The target is the nucleoid-associated protein HLA92_01315 from Mycoplasmatota.

Target sequence: MNIQEMLKQAKKMQNEMEIKEKEIAKKEFVVEKMGITLTVLGSRKLKSIKINNALIDPDDPETLEDLIIVAFNDAMETIDNAYDEITKSLPQGNLPF

Starting minibinder sequence: SIERQVLELLRQSREIVRESGEESEAAAELMAVLDNLDSRVIVFIAYKEARRAARRESGEGSQ

The two are predicted to dock like this:
């Protein structure tokens, strides 16, 4: 394979990774947990939180706090799994030959 | 791992360019693209290892 063909294949690989990363970063990941709805972008920015009024209790703030933590960590795991898939689509034996 | 296989392919590709002796604009651009790809894959490896370490620290690896 000559240098020009190697460049073509390397750029293709670079472009495919960039497209997939940008697509994931724009995706909305919605997690629902016991009256909490989180919408998080693949860029890991929190877009919105919806909290059921029944969870708003000045005598028991810990339940709401715990649910938010669990929901956020679940969202982060889902996003992590999406990014893990990027490398699985890469050509593994074709670039230099 | 897939990531490490890709890094080895990138290393071999850089070696091919070096052994060719070509100093064209295309060869320079190719080396820059290969370096960028290498950096991107290293970040994925570092990220996966950080997640794996965090799961062991929490004790959830036995579930």
């Amino acid at each position: 394979m000559n240098i020009q063909e190697m460049l073509k294949q390397a750029k293709k690989m670079q472009n495919e990774m960039e497209i997939k990363e940008k697509e994931i970063a724009k995706k909305e990941f919605v997690v629902e947990k016991m009256g909490i709805t989180l919408t998080v972008l693949g860029s890991r920015k929190l877009k919105s939180i919806k909290i059921n009024n029944a969870l708003i209790d000045p005598d028991d703030p810990e339940t709401l706090e715990d649910l938010i933590i669990v929901a956020f960590n679940d969202a982060m795991e889902t996003i992590d799994n999406a990014y893990d898939e990027i490398t699985k689509s890469l050509p593994q034996g074709n670039l230099p030959f | 791992s897939i990531e490490r296989q890709v890094l080895e392919l990138l290393r071999q590709s850089r070696e091919i360019v070096r052994e060719s002796g070509e100093e064209s604009e295309a060869a320079a651009e190719l080396m820059a693209v290969l370096d960028n790809l290498d950096s991107r894959v290293i970040v994925f490896i570092a990220y996966k290892e950080a997640r794996r370490a965090a799961r062991r620290e929490s004790g959830e690896g036995s579930q």

Every structure described here, like every gain, loss or lack of change in binding, is computed rather than measured.

Swapping in F44I and G61P would impair the starting design's recognition of the target. True? Not true; predicted recognition holds about steady. Phe44, in the binder's second helix, lies against the target's Met17, Ile86 and Thr87, whereas the smaller isoleucine only grazes Met17 and Thr87. Binder loop position 61 makes no lasting contact either way. The contacts do not explain why the thinner packing costs so little. The starting design remains the parent, the best design so far, on which the next step builds.

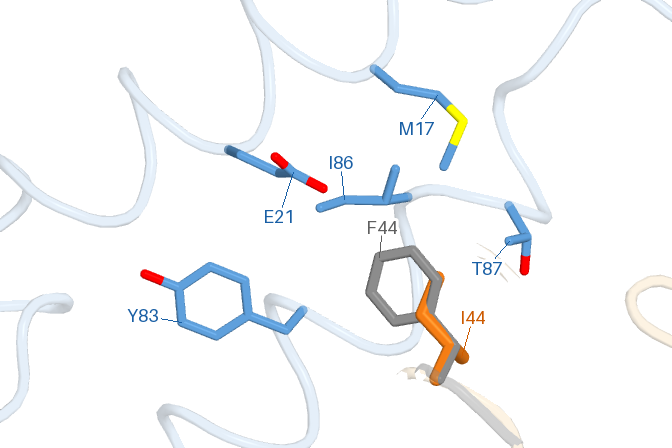
F44I beside target Met17, Ile86 and Thr87, with the old side chain gray, the new one orange and the target's residues blue. These views use one predicted model apiece and draw its polar contacts as dashes; the description keeps to bonds found in a majority of the models.

Is binding lost with L37I? No, it is predicted to improve. Leu37, in the binder's second helix, meets the target's Ala10, Met13 and Gln14; isoleucine keeps Met13 and Gln14 and trades Ala10 for Met17. Binder Phe44 also gains target Glu21 and Tyr83, although binder Tyr47 loses its hydrogen bonds to target Arg44 and Asp80. Leucine and isoleucine are equally large, so the benefit probably comes from shape. L37I is carried forward.

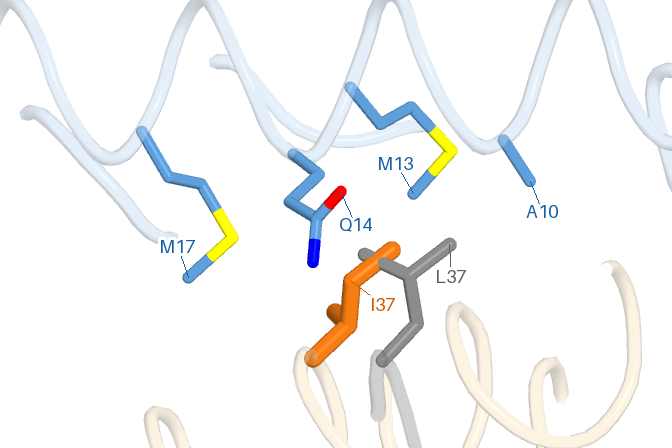
L37I with target Ala10, Met13, Gln14 and Met17.

Is binding worse or better with Q5N? Neither; modelled binding is essentially unchanged. Gln5, in the binder's first helix, only brushes the target's Gln92, and the shorter asparagine has no regular partner. There seems to be little to lose here, and the parent stays.

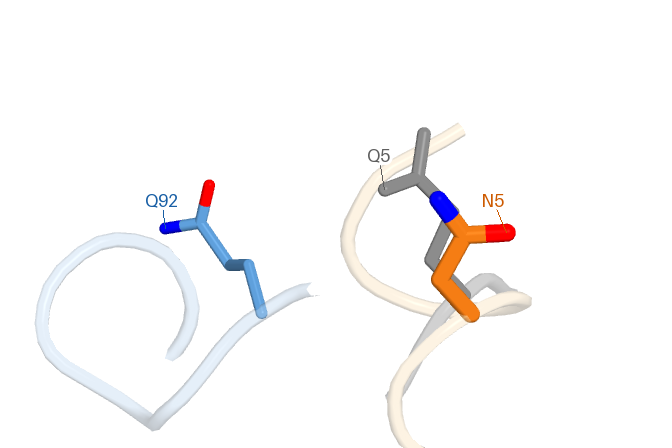
Q5N with target Gln92.

Does the Y47N variant bind less or more avidly than the parent? About equally avidly, by prediction. Tyr47, in the binder's second helix, rests against the target's Arg44, a contact that asparagine gives up. Binder Arg51 gains a salt bridge to target Asp84, while binder Ile37 and Phe44 lose some packing. These shifts may offset one another. The swap is not kept.

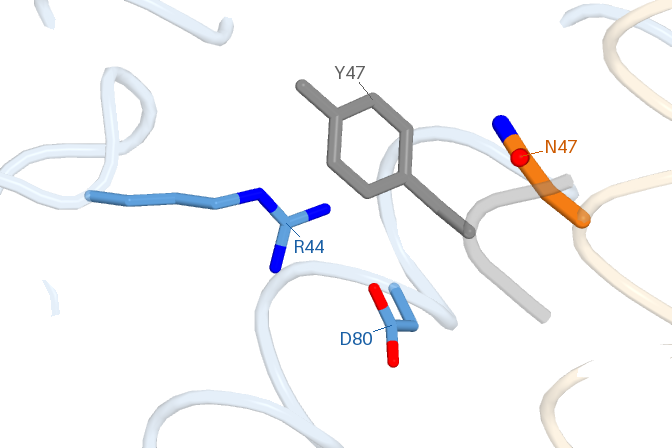
Y47N with target Arg44 and Asp80.

Would one expect V33E to bind less well than the parent? Yes, its predicted binding is far weaker. Val33, in the binder's second helix, nestles against the target's Ala10, Lys11 and Gln14. The glutamate variant cannot be placed reliably on the target, so its contacts are unknown. A likely cause is the cost of burying a longer, charged side chain where a compact hydrophobic one fits, even with a lysine nearby. Valine stays.

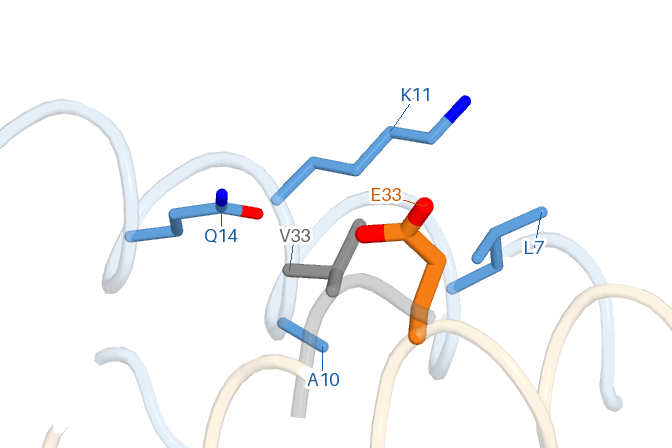
V33E with target Leu7, Ala10, Lys11 and Gln14.

Together, V6R and A54Y would impair recognition. True? True, and the predicted loss is large. Val6, in the binder's first helix, makes a hydrophobic contact with the target's Leu90; arginine instead hydrogen-bonds to the backbone of target Thr87 and Leu90. In the second helix, Ala54 has no steady partner, while tyrosine reaches target Asn73. The new polar bonds may be poor compensation for lost hydrophobic packing, but either swap could be responsible. Both are dropped.

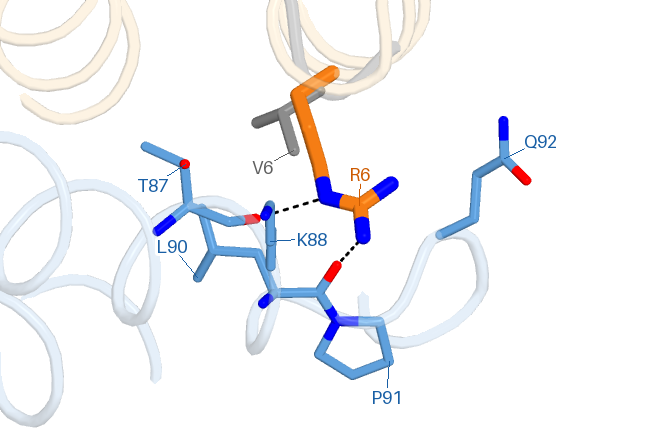
V6R with target Thr87, Lys88, Leu90, Pro91 and Gln92.

Is binding lost with E29W and R55H? Yes, computed binding declines steeply. Both positions lie in the binder's second helix. Glu29 lies along the target's Leu7 and Lys11 and forms a salt bridge with that lysine, while Arg55 pairs with target Glu77. Neither tryptophan nor the mostly neutral histidine offers the same charge, which may explain the decline. The variant has no dependable bound structure, and this step cannot separate the swaps. The parent is retained.

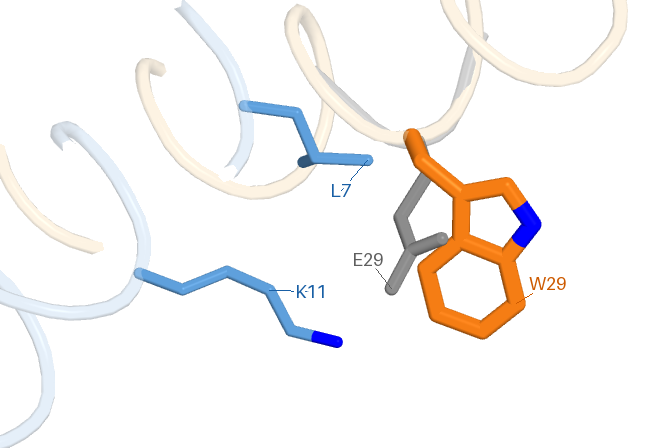
E29W, laid onto the parent's pose, with target Leu7 and Lys11.

Is binding worse or better with S13Y and R51H? Much worse, according to the prediction. Ser13, in the binder's first helix, sits against the target's Phe97. Arg51, in the second helix, touches target Met76 and Glu77 and forms a salt bridge with Asp80, though it lies near the like-charged target Arg44. Tyrosine could crowd its site, and histidine could forfeit the salt bridge, but the variant's placement is too uncertain to tell. Neither swap is kept.

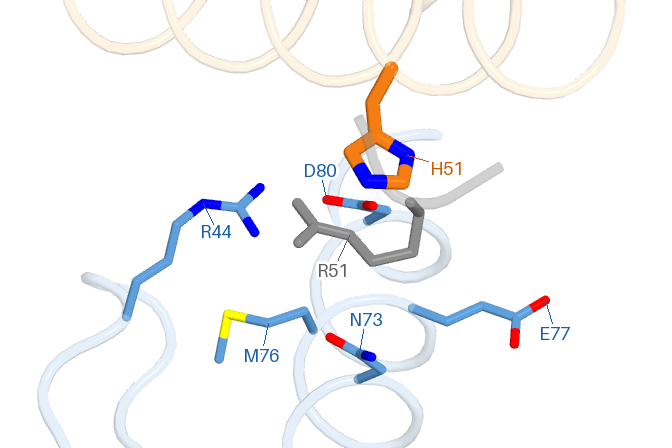
R51H, laid onto the parent's pose, with target Arg44, Met76, Glu77 and Asp80.

Does a variant with E22K and E29Y bind less or more avidly than the parent? Far less avidly, in the model, and with no trustworthy bound arrangement. Glu22, in a binder loop, touches the target's Ile3, and lysine reverses its charge. Tyrosine at binder position 29 removes the acid that pairs with target Lys11. Both steps that put an aromatic ring there fare badly, suggesting that glutamate matters, although each includes another swap. The parent stands.

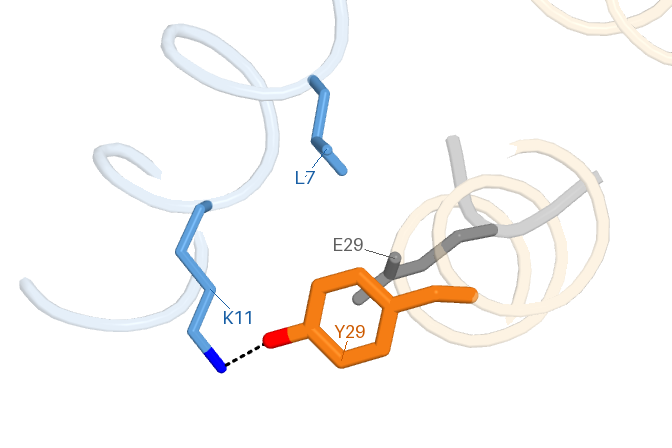
E29Y with target Leu7 and Lys11.

Would a variant with E3L and N36L be expected to bind less well than the parent? Yes, it is predicted to bind more weakly. Glu3, in the binder's first helix, touches the target's Thr87 but brings its negative charge close to target Asp84. Leucine keeps the contact and removes the charge. In the second helix, Asn36 hydrogen-bonds to target Gln14, while leucine there finds no steady partner. That lost bond is a plausible cause, though it is not tested alone. Both swaps are set aside.

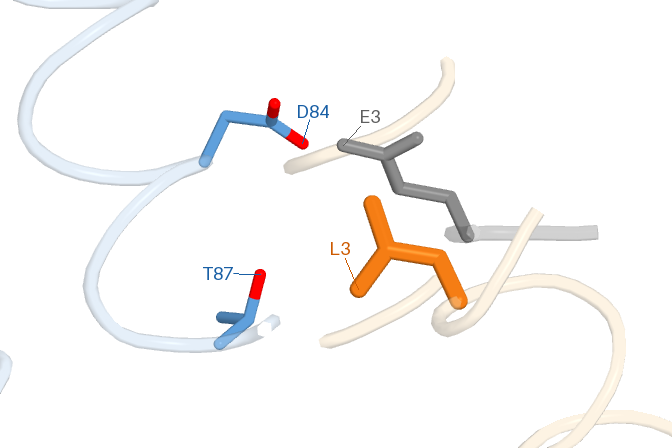
E3L with target Asp84 and Thr87.

On its own, S13Y would impair recognition. True? True; predicted recognition falls sharply. The binder's small Ser13 fits against the target's Phe97, and with tyrosine no reliable complex emerges, probably because there is too little room for the ring. This swap is enough to account for the earlier loss alongside R51H, though that does not show the histidine to be harmless. Serine stays.

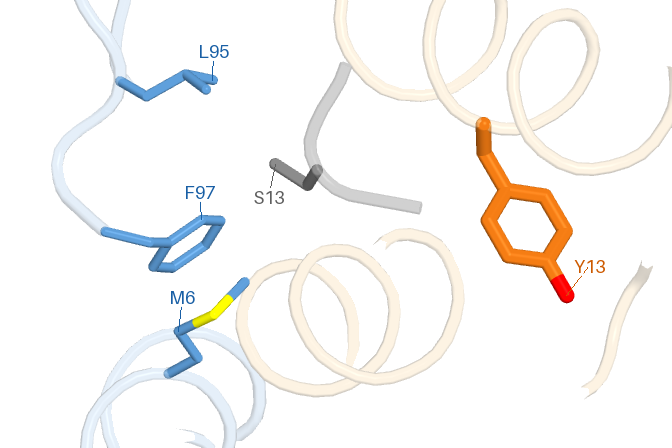
S13Y, laid onto the parent's pose, with target Met6, Leu95 and Phe97.

Is binding lost with E3P? No, the model shows a gain. Proline keeps the contact with the target's Thr87 and takes the negative charge away from target Asp84, and binder Val41 now reaches Thr87 too. Relief of repulsion may help, but leucine also removed that charge in a variant that fared worse. Either N36L masked the benefit there, or proline adds something of its own, since its rigid ring often suits the first turn of a helix. E3P joins the parent.

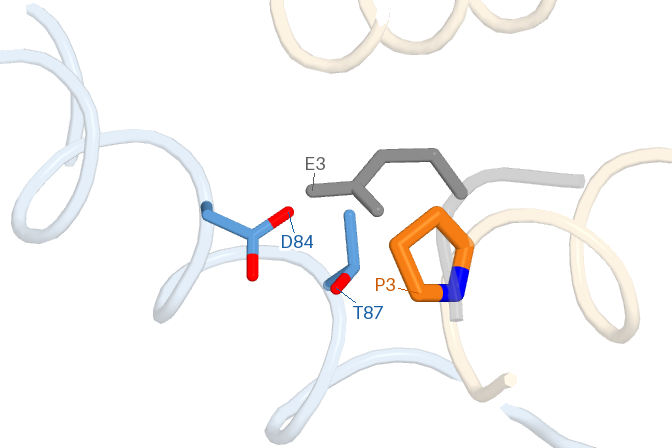
E3P with target Asp84 and Thr87.

Is binding worse or better with I2A and R51T? Better, as computed. At the start of the binder's first helix, alanine keeps isoleucine's contacts with the target's Thr87 and Lys88 but lets go of Gln92. Binder Thr51 still touches target Met76, adds Glu77 and replaces arginine's salt bridge to Asp80 with a hydrogen bond. Elsewhere, binder Pro3 meets target Asp84, binder Val6 meets target Thr87, and binder Arg55 hydrogen-bonds to the backbone of target Asn73. Smaller side chains may let the helices settle closer, though neither swap can be credited alone. Both are carried forward.

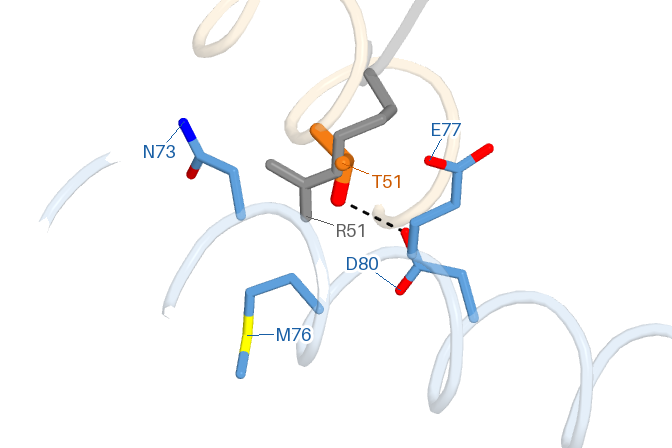
R51T with target Asn73, Met76, Glu77 and Asp80.

Does a variant with N36S and Y47N bind less or more avidly than the parent? It is predicted to bind about as avidly. Serine at binder position 36 preserves the hydrogen bond to the target's Gln14, which fits the idea that a small polar group is useful there. In this parent, asparagine at binder position 47 touches target Arg44 just as tyrosine does, so the ring again looks dispensable. Neither swap is adopted.

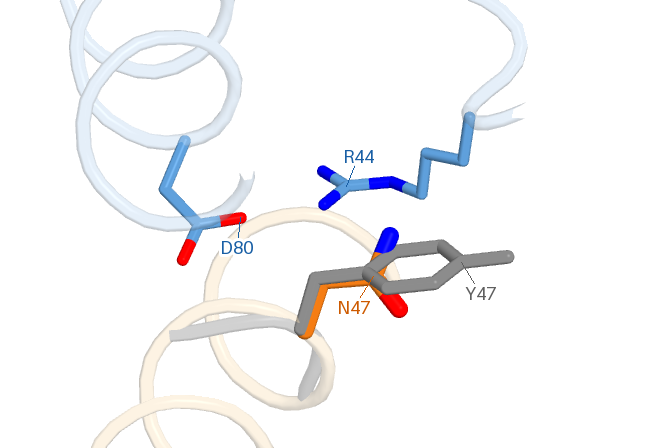
Y47N with target Arg44 and Asp80.

Would one expect F44Y to bind less well than the parent? No, comparable binding is expected. Tyrosine retains phenylalanine's packing against the target's Met17, Glu21, Tyr83, Ile86 and Thr87 and adds a hydrogen bond to Glu21. That bond may only repay the cost of stripping water from the polar groups. Phenylalanine stays.

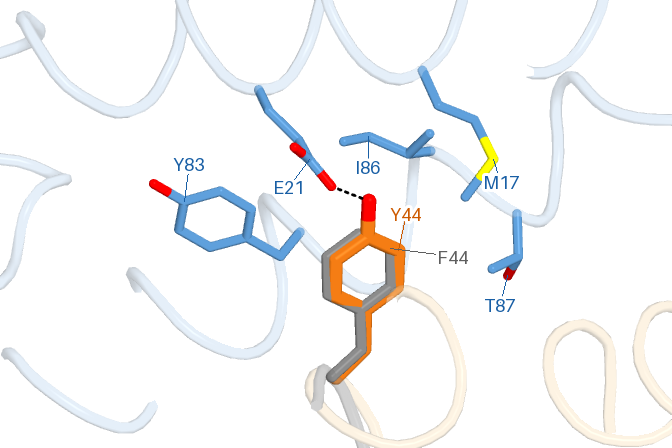
F44Y with target Met17, Glu21, Tyr83, Ile86 and Thr87.

L9Y would impair recognition of the target. True? Not true; modelled recognition stays about level. Leu9, in the binder's first helix, lies against Pro91 and Leu95 in the target's terminal loop. Tyrosine keeps these and extends to Gln92 and Phe97, while binder Gln5 picks up target Gln92 and Gly93. The wider contact brings no clear benefit, perhaps because holding a flexible loop in place has its own cost. The parent is unchanged.

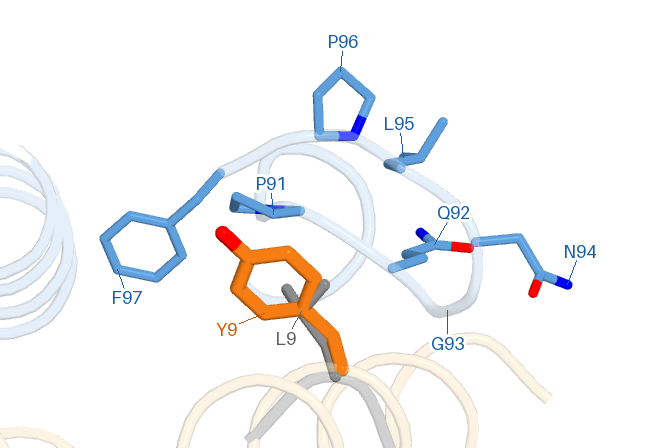
L9Y with target Pro91, Gln92, Gly93, Leu95 and Phe97.

The best design overall carries I2A, E3P, L37I and R51T. It is predicted to bind far better than the starting design, and its interface is modelled with confidence.

Final sequence: SAPRQVLELLRQSREIVRESGEESEAAAELMAVLDNIDSRVIVFIAYKEATRAARRESGEGSQ

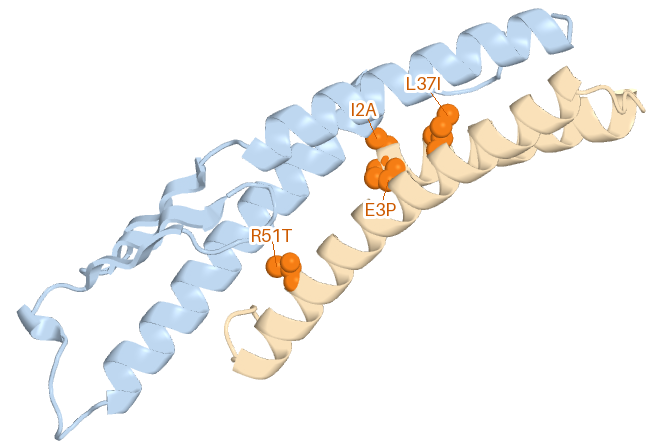
The whole final complex, with the target pale blue, the binder pale orange and the side chains that differ from the start as orange spheres.

The predictions favor a binder whose second helix lays hydrophobic side chains along the target's helices. A compact valine suits binder position 33, against target Ala10, Lys11 and Gln14, and isoleucine outdoes leucine at 37, against target Met13, Gln14 and Met17. Phenylalanine or tyrosine at binder position 44 spans target Met17, Tyr83 and Thr87, although isoleucine is tolerated there in the starting design.

Around this core, the favored designs have matching polar groups: binder Glu29 for target Lys11, asparagine or serine at binder 36 for target Gln14, binder Arg40 for target Glu21, binder Thr51 for target Asp80, and binder Arg55 for target Asp74 and Glu77. These pairings rest on contacts or combined swaps, so their individual worth is uncertain. On the binder's first helix, the predictions favor alanine at 2 and proline at 3 near target Thr87, valine at 6 against target Leu90, and a small residue at 13 beside target Phe97. Binder positions 5, 9 and 47 accept the alternatives tried.

The clearest things to avoid in the binder are an acidic side chain at 33 and a bulky ring at 13. With less certainty, the predictions also disfavor aromatics at 29, arginine at 6, leucine at 36, and a negative charge at 3 next to the target's Asp84.